Researcher: A tryptophan in a surface loop, flanked by two aspartates, stands out at this site on flavodoxin. The target sequence is MNKPLVAYFSASGTTAKAAAVLAQATKADIYEIVPETPYTPADLDWTDRSSRTTKEKNDPSFRPAIGSKSLDVSPYDTIYLGFPIWWYTAPSIIKTFLESHDFSGKTIVLFATSGGSGLGSTAKDLQPSCPGATIKSGKLLNGRQTVESATKWLNSFK

The starting minibinder, 65 residues long, is SVEELREQQKSFSMEMTEEILRRALRRLKRELREARRSPRSSPEEIRLLREMIRFVKRRLREFEQ

This is the structural model for those sequences.
Amino acid sequence: MNKPLVAYFSASGTTAKAAAVLAQATKADIYEIVPETPYTPADLDWTDRSSRTTKEKNDPSFRPAIGSKSLDVSPYDTIYLGFPIWWYTAPSIIKTFLESHDFSGKTIVLFATSGGSGLGSTAKDLQPSCPGATIKSGKLLNGRQTVESATKWLNSFK
Amino acid sequence: SVEELREQQKSFSMEMTEEILRRALRRLKRELREARRSPRSSPEEIRLLREMIRFVKRRLREFEQ
Repeated sequence: MNKPLVAYFSASGTTAKAAAVLAQATKADIYEIVPETPYTPADLDWTDRSSRTTKEKNDPSFRPAIGSKSLDVSPYDTIYLGFPIWWYTAPSIIKTFLESHDFSGKTIVLFATSGGSGLGSTAKDLQPSCPGATIKSGKLLNGRQTVESATKWLNSFK
Repeated sequence: SVEELREQQKSFSMEMTEEILRRALRRLKRELREARRSPRSSPEEIRLLREMIRFVKRRLREFEQ
């Protein structure tokens, strides 16, 4: 079996911490999905109807550009895909990532961080962006994660 | 409007850093002052703004630990 990939987007660093632990537990390669235009604290003011993230939420066809280095997904059979929950689903940049590569035949396992929301219907929401992939709703990785806690989840996931 | 505030209240389930919370608190306090001065503002709008301010203040206290 090929080495897995941990791919993630992180706005505030919380998801990045979870992704690093998961990559260590799985011995995965790690890839950060970096927006071409970084989100500022003003952009992330969810209580402000004029903030960038609120405007992006209101345009379901919006695809923020990725500024990270090009990635070849062909060596990976399993991708752990991580993000913060934004308005009960994945941020739109996750759709940019999925639509930029061919994930057919691959397994995508979601993980997320949040202020309280779960993954809900996010796997269903993302499926049109990665035809032919198997998307599994993995786990909400809120709070401190360790290699031990991540390994326990991975062993129980099957 | 009340509907807009209700929609923005849903954002309270989202991850917020101390910086984001402080910016939101300043803005919400300003909006509450403006709403109190306006005869067009409803009592429900004022109550929602107060509720949002209380939530943000509670979250900020978590950073004072």

What are the outcomes based on?

Modeller: Structures and binding changes alike are computed, not measured. Each mutant carries swaps in the binder and is compared with the parent, the best design so far.

Researcher: The starting design has no reliable pose, so E4, in helix 1, has no known partner. What does E4L do?

Modeller: The modelled interaction is about the same, and the pose remains uncertain. We keep E4.

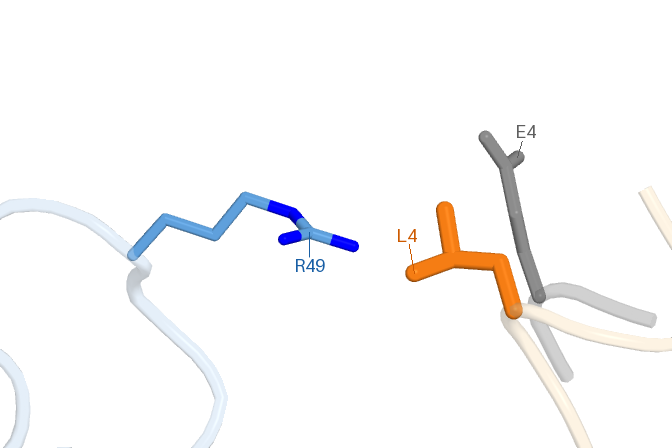
E4L near target R49, with the old side chain gray, the new one orange and target residues blue. These views use one predicted model apiece and draw its polar contacts as dashes; some don't hold up in repeat predictions, and the text doesn't count them.

Researcher: And S11G, further along that unplaced helix?

Modeller: It is predicted to strengthen binding greatly, and becomes the parent. The binder now settles with G11 just grazing target W46 and W87. Removing the side chain probably lets the backbone approach both rings.

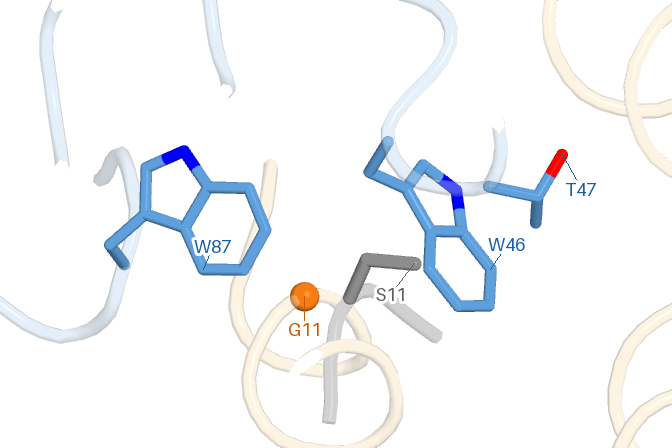
S11G beside target W46, T47 and W87.

Researcher: R23, in helix 2, rests on target P41 and A42. What about R23T?

Modeller: That is expected to hurt. Threonine touches target D45 instead, perhaps lacking the reach to cover the original pair.

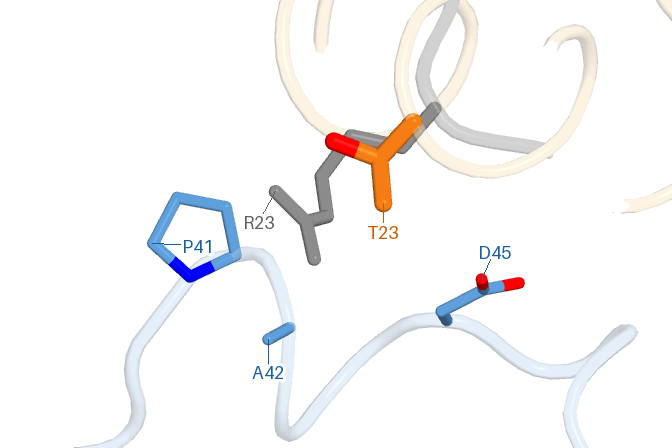
R23T with target P41, A42 and D45.

Researcher: G11 grazes the target's two tryptophans, and A24, in helix 2, brushes its D45 and T47. How does G11Q+A24F fare?

Modeller: The modelled interaction gets far weaker, and no dependable pose survives. Both swaps add bulk close to the target, so either could be crowding it.

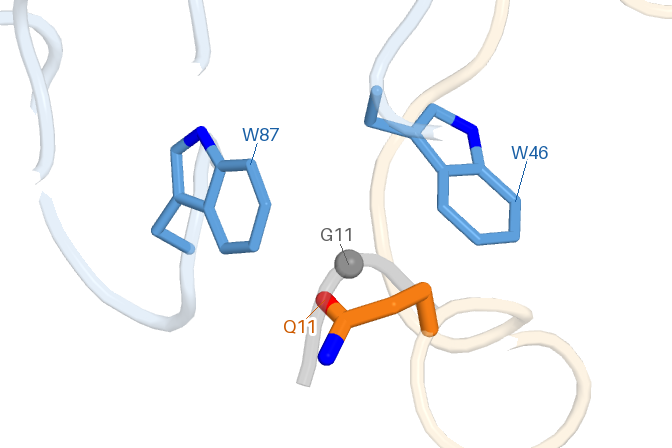
G11Q near target W46 and W87.

Researcher: Take E4D+M14F+R59Q. E4 forms a salt bridge with target R49, loop residue M14 lies against target T53, W86 and W87, and R59 in helix 3 skims target G115.

Modeller: Together they are computed to be unfavorable. F14 adds contact with W46, but the shorter D4 loses the bridge, Q59 has no steady partner, and binder E15 loses a backbone hydrogen bond to target I85. The blame can't be divided.

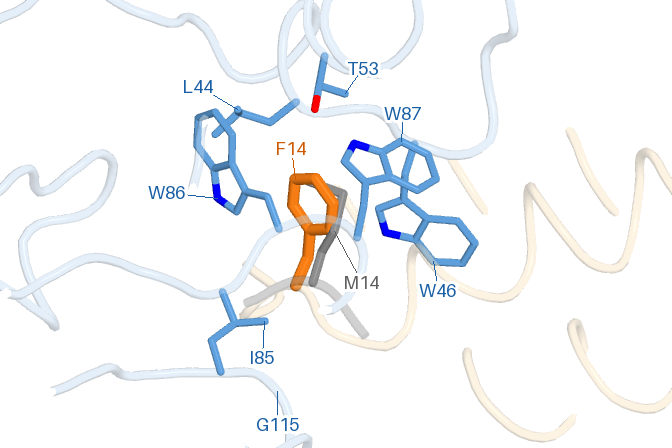
M14F among target W46, T53, W86 and W87.

Researcher: Q8, in helix 1, touches target T47 and hydrogen-bonds to its backbone. I20, in helix 2, sits against target P41, L44 and W46. What of Q8M+I20V?

Modeller: The pair is expected to help, and both carry forward. M8 lies against W46 and T47, its backbone hydrogen-bonding to W46, while V20 keeps all three partners. More nonpolar cover on the tryptophan may be the reason, though neither swap appears alone.

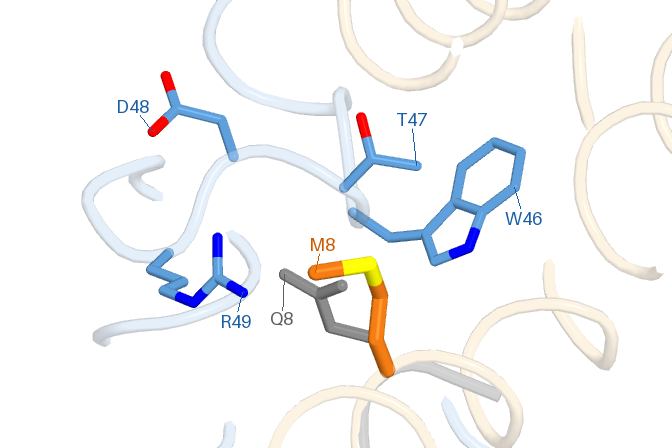
Q8M beside target W46, T47, D48 and R49.

Researcher: How about E4A+F12W+R27K? E4 pairs with target R49, F12 in helix 1 leans on target W46, and R27 in helix 2 touches target T47 and forms salt bridges with D45 and D48.

Modeller: That is predicted to weaken binding severely, leaving the pose uncertain. Losing E4's charge, enlarging the ring and changing the positive group could each contribute.

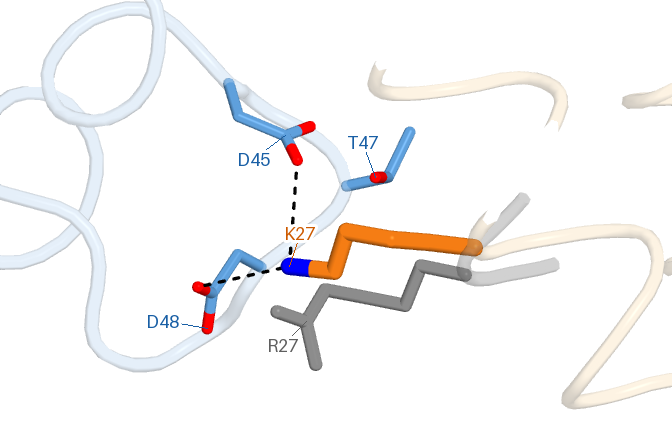
R27K near target D45, T47 and D48.

Researcher: L28, in helix 2, touches target T47. What happens with L28F?

Modeller: The modelled interaction gets much weaker. F28 still meets T47, but binder M8 and F12 stop packing against target W46. The larger ring may pry helix 1 away.

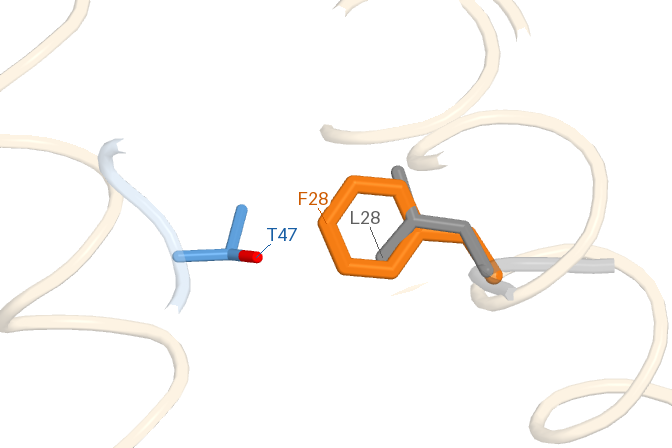
L28F beside target T47.

Researcher: Consider F12V+E15Q+R27I. F12 touches target W46, and R27 has its two salt bridges. E15, in the loop, hydrogen-bonds to target S12, T113 and the I85 backbone, and contacts T14, P84 and S114.

Modeller: This is computed to be highly unfavorable. V12 still reaches W46, but Q15 keeps only S114 and I27 loses both bridges. A carboxylate may suit that hydroxyl-rich pocket better than an amide, though the swap isn't isolated.

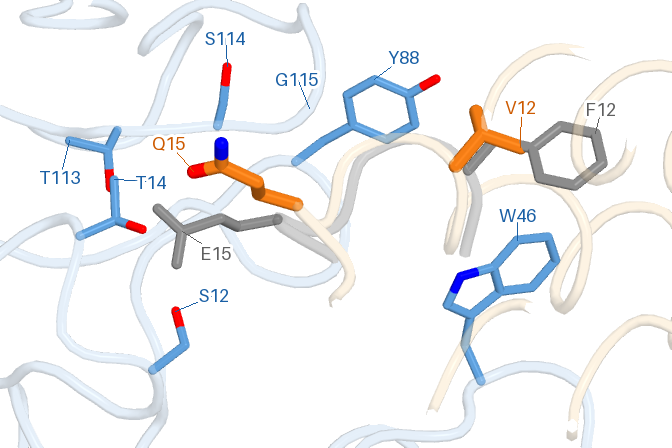
E15Q and F12V with target S12, T14, W46, T113 and S114.

Researcher: And S13M+E19D? Loop residue S13 hydrogen-bonds to target W87, Y88 and S117, while E19, in helix 2, touches target P41.

Modeller: Those are expected to hurt. D19 keeps P41, and M13 lies along target Y88, G116 and S117 without the bonds to W87 and Y88. Losing the hydroxyl is one possible cost, but shortening E19 may matter too.

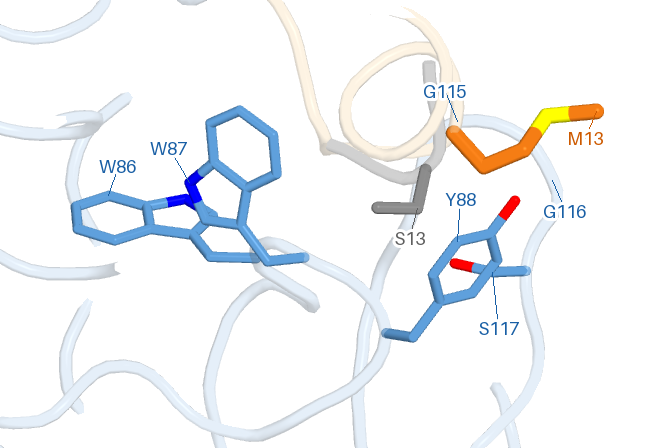
S13M among target W87, Y88, G115, G116 and S117.

Researcher: M16, also in the loop, rests against target W46. What does M16H do?

Modeller: It is predicted to strengthen binding, so H16 joins the parent. Its partner is still W46. A flat ring may suit the tryptophan, but the contacts don't explain the gain.

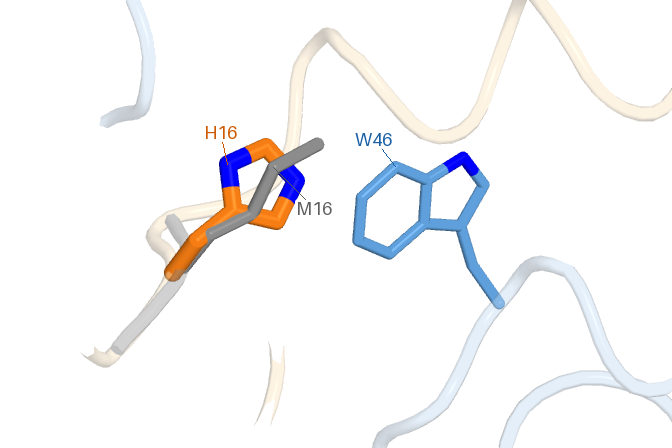
M16H against target W46.

Researcher: Its neighbor T17 touches target S12. How does T17Y do?

Modeller: The modelled interaction gets far weaker. Y17 finds no steady partner and the binder shifts, breaking the salt bridges from its E4 and E7 to target R49 and K57. Tyrosine is probably too large here.

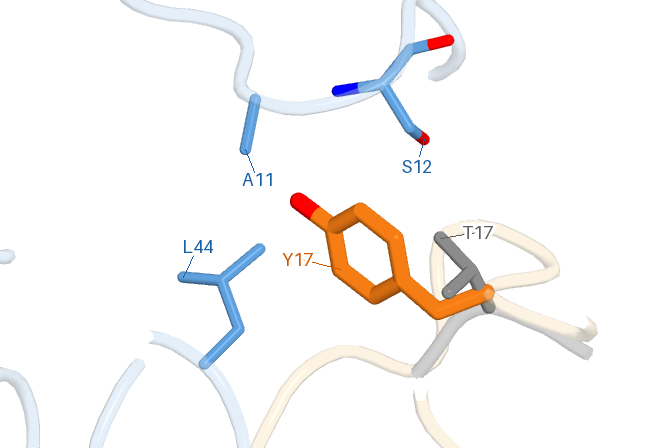
T17Y near target A11, S12 and L44.

Researcher: S13 hydrogen-bonds to the backbones of target W87 and Y88, and its own backbone bonds to G115 and S117. What about S13Y?

Modeller: Predicted binding is essentially unchanged, so the parent keeps serine. Y13 gives up W87 and Y88 but runs along target G115, G116 and S117, bonding backbone to backbone. The trade seems even, so the serine hydroxyl looks replaceable.

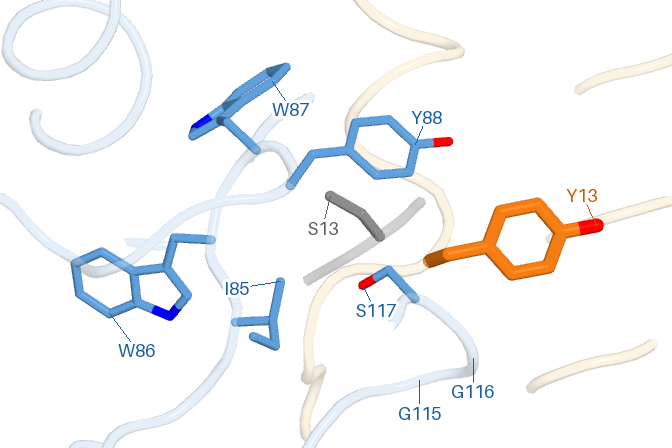
S13Y with target W87, Y88, G115, G116 and S117.

Researcher: Take E15T+R27Y+E31Y. E15 fills its polar pocket, R27 pairs with target D45 and D48, and E31, in helix 2, pairs with target R49.

Modeller: That is expected to hurt badly. Binder T15 holds only target S114, Y27 only T47, and Y31 nothing steadily. Three charged side chains go at once, which probably accounts for the loss.

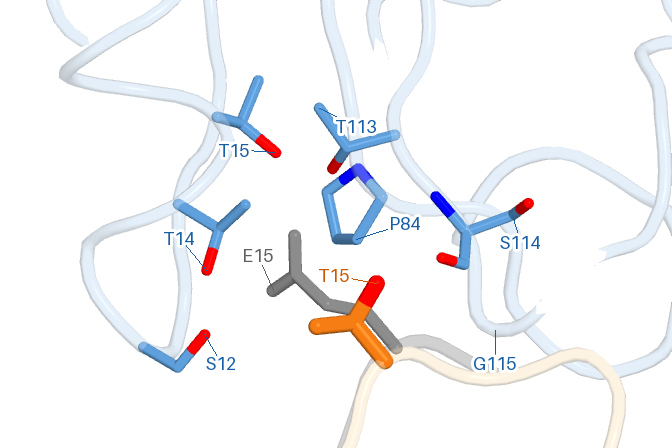
E15T among target S12, T14, P84, T113 and S114.

Researcher: What of F12V+A24S+E31M? F12 touches target W46, A24 sits against W46 and T47, and E31 has its salt bridge to R49.

Modeller: The set is computed to be unfavorable. V12 keeps W46 and S24 hydrogen-bonds to target D45 and W46, but M31 loses the bridge, and binder V20 and L21 come off W46. The new bonds apparently don't repay those losses.

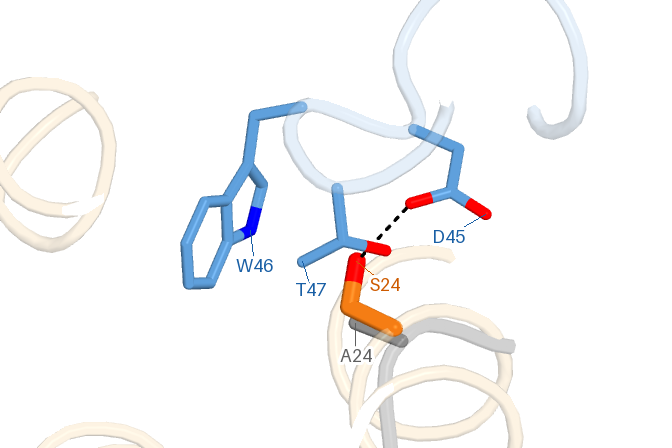
A24S beside target D45, W46 and T47.

Researcher: And E4M+R23Q, where E4 pairs with target R49 and R23 covers target P41 and A42?

Modeller: The modelled interaction gets weaker. M4 touches R49 with no charge to offer, and Q23 trades its packing for a hydrogen bond to the P41 backbone. Either could be responsible.

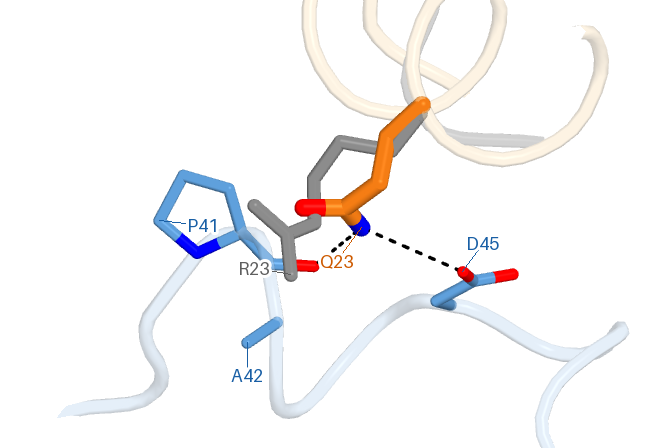
R23Q with target P41, A42 and D45.

Researcher: How about F12M+S13Y+R27N? F12 leans on target W46, S13 bonds to target W87, Y88, G115 and S117, and R27 bridges to target D45 and D48.

Modeller: This is predicted to strengthen binding, and all three enter the parent. M12 stays on W46, Y13 follows G115 through S117, and N27 hydrogen-bonds to target T47 and its backbone. Since S13Y alone is neutral, the gain probably involves the other swaps. R27's salt bridges appear dispensable in this combination.

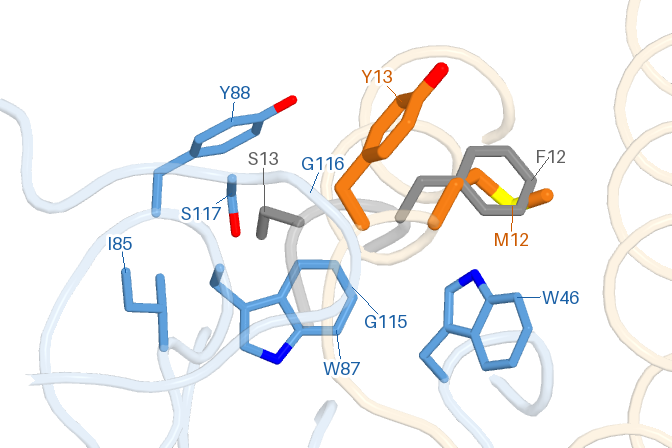
S13Y and F12M with target W46, W87, Y88, G115, G116 and S117.

Researcher: M12 now rests on target W46. What does M12P do?

Modeller: It is computed to be strongly unfavorable. P12 still touches W46, but binder V20 loses that contact and A24 loses target T47. Proline lacks a backbone NH and may distort the end of helix 1.

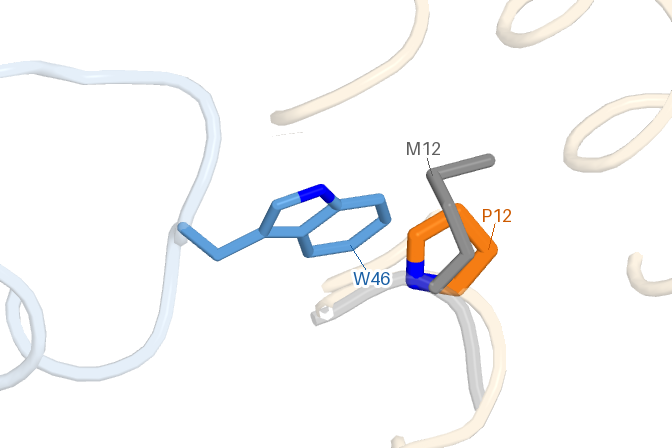
M12P beside target W46.

Researcher: A24 sits against target W46 and T47. What happens with A24W?

Modeller: It is expected to hurt greatly, and the binder no longer has a reliable pose. As with the mutant containing A24F, there is probably no room for a ring.

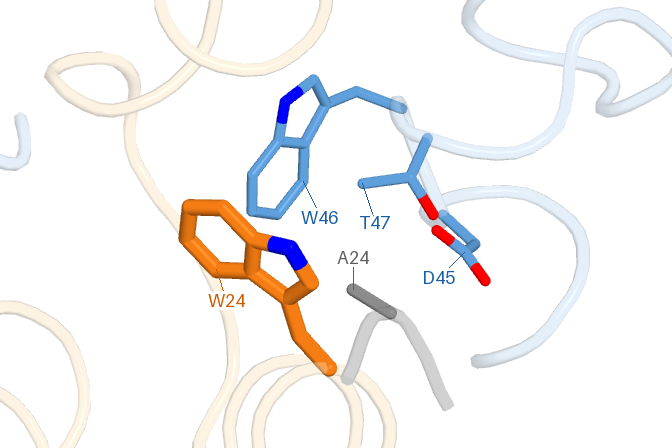
A24W near target D45, W46 and T47.

Researcher: Which design comes out best?

Modeller: The one carrying Q8M+S11G+F12M+S13Y+M16H+I20V+R27N. Its modelled interaction is far stronger than the starting design's, with a confidently predicted interface. Its sequence is SVEELREMQKGMYMEHTEEVLRRALRNLKRELREARRSPRSSPEEIRLLREMIRFVKRRLREFEQ

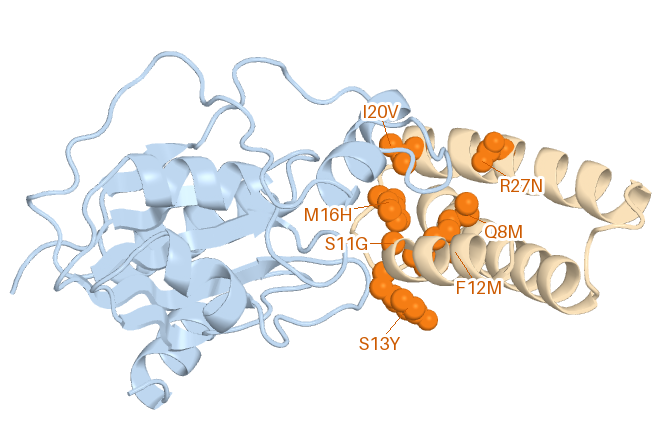
The final complex, with the target pale blue, the binder pale orange and side chains that differ from the start as orange spheres.

Researcher: So what does this target want from a binder?

Modeller: The predictions favor surrounding target W46 with mostly nonpolar side chains: binder M8, M12, H16, V20, L21, A24 and, from helix 3, V56. Glycine at 11 and alanine at 24 seem to allow the close fit. In the binder's loop, M14 lies against target W86 and W87, serine or tyrosine serves at 13, and E15 bonds to target S12, T14 and T113.

Around that core, the favored design has a long side chain at 23 over target P41 and A42, and an amide at 27 for target T47. Its glutamates at 4 and 31 face target R49, and the one at 7 faces K57. Support for E4, E15 and E31 comes from combined swaps, so it is less certain. The predictions argue against large rings at binder positions 17, 24 and 28, proline at 12, and threonine at 23.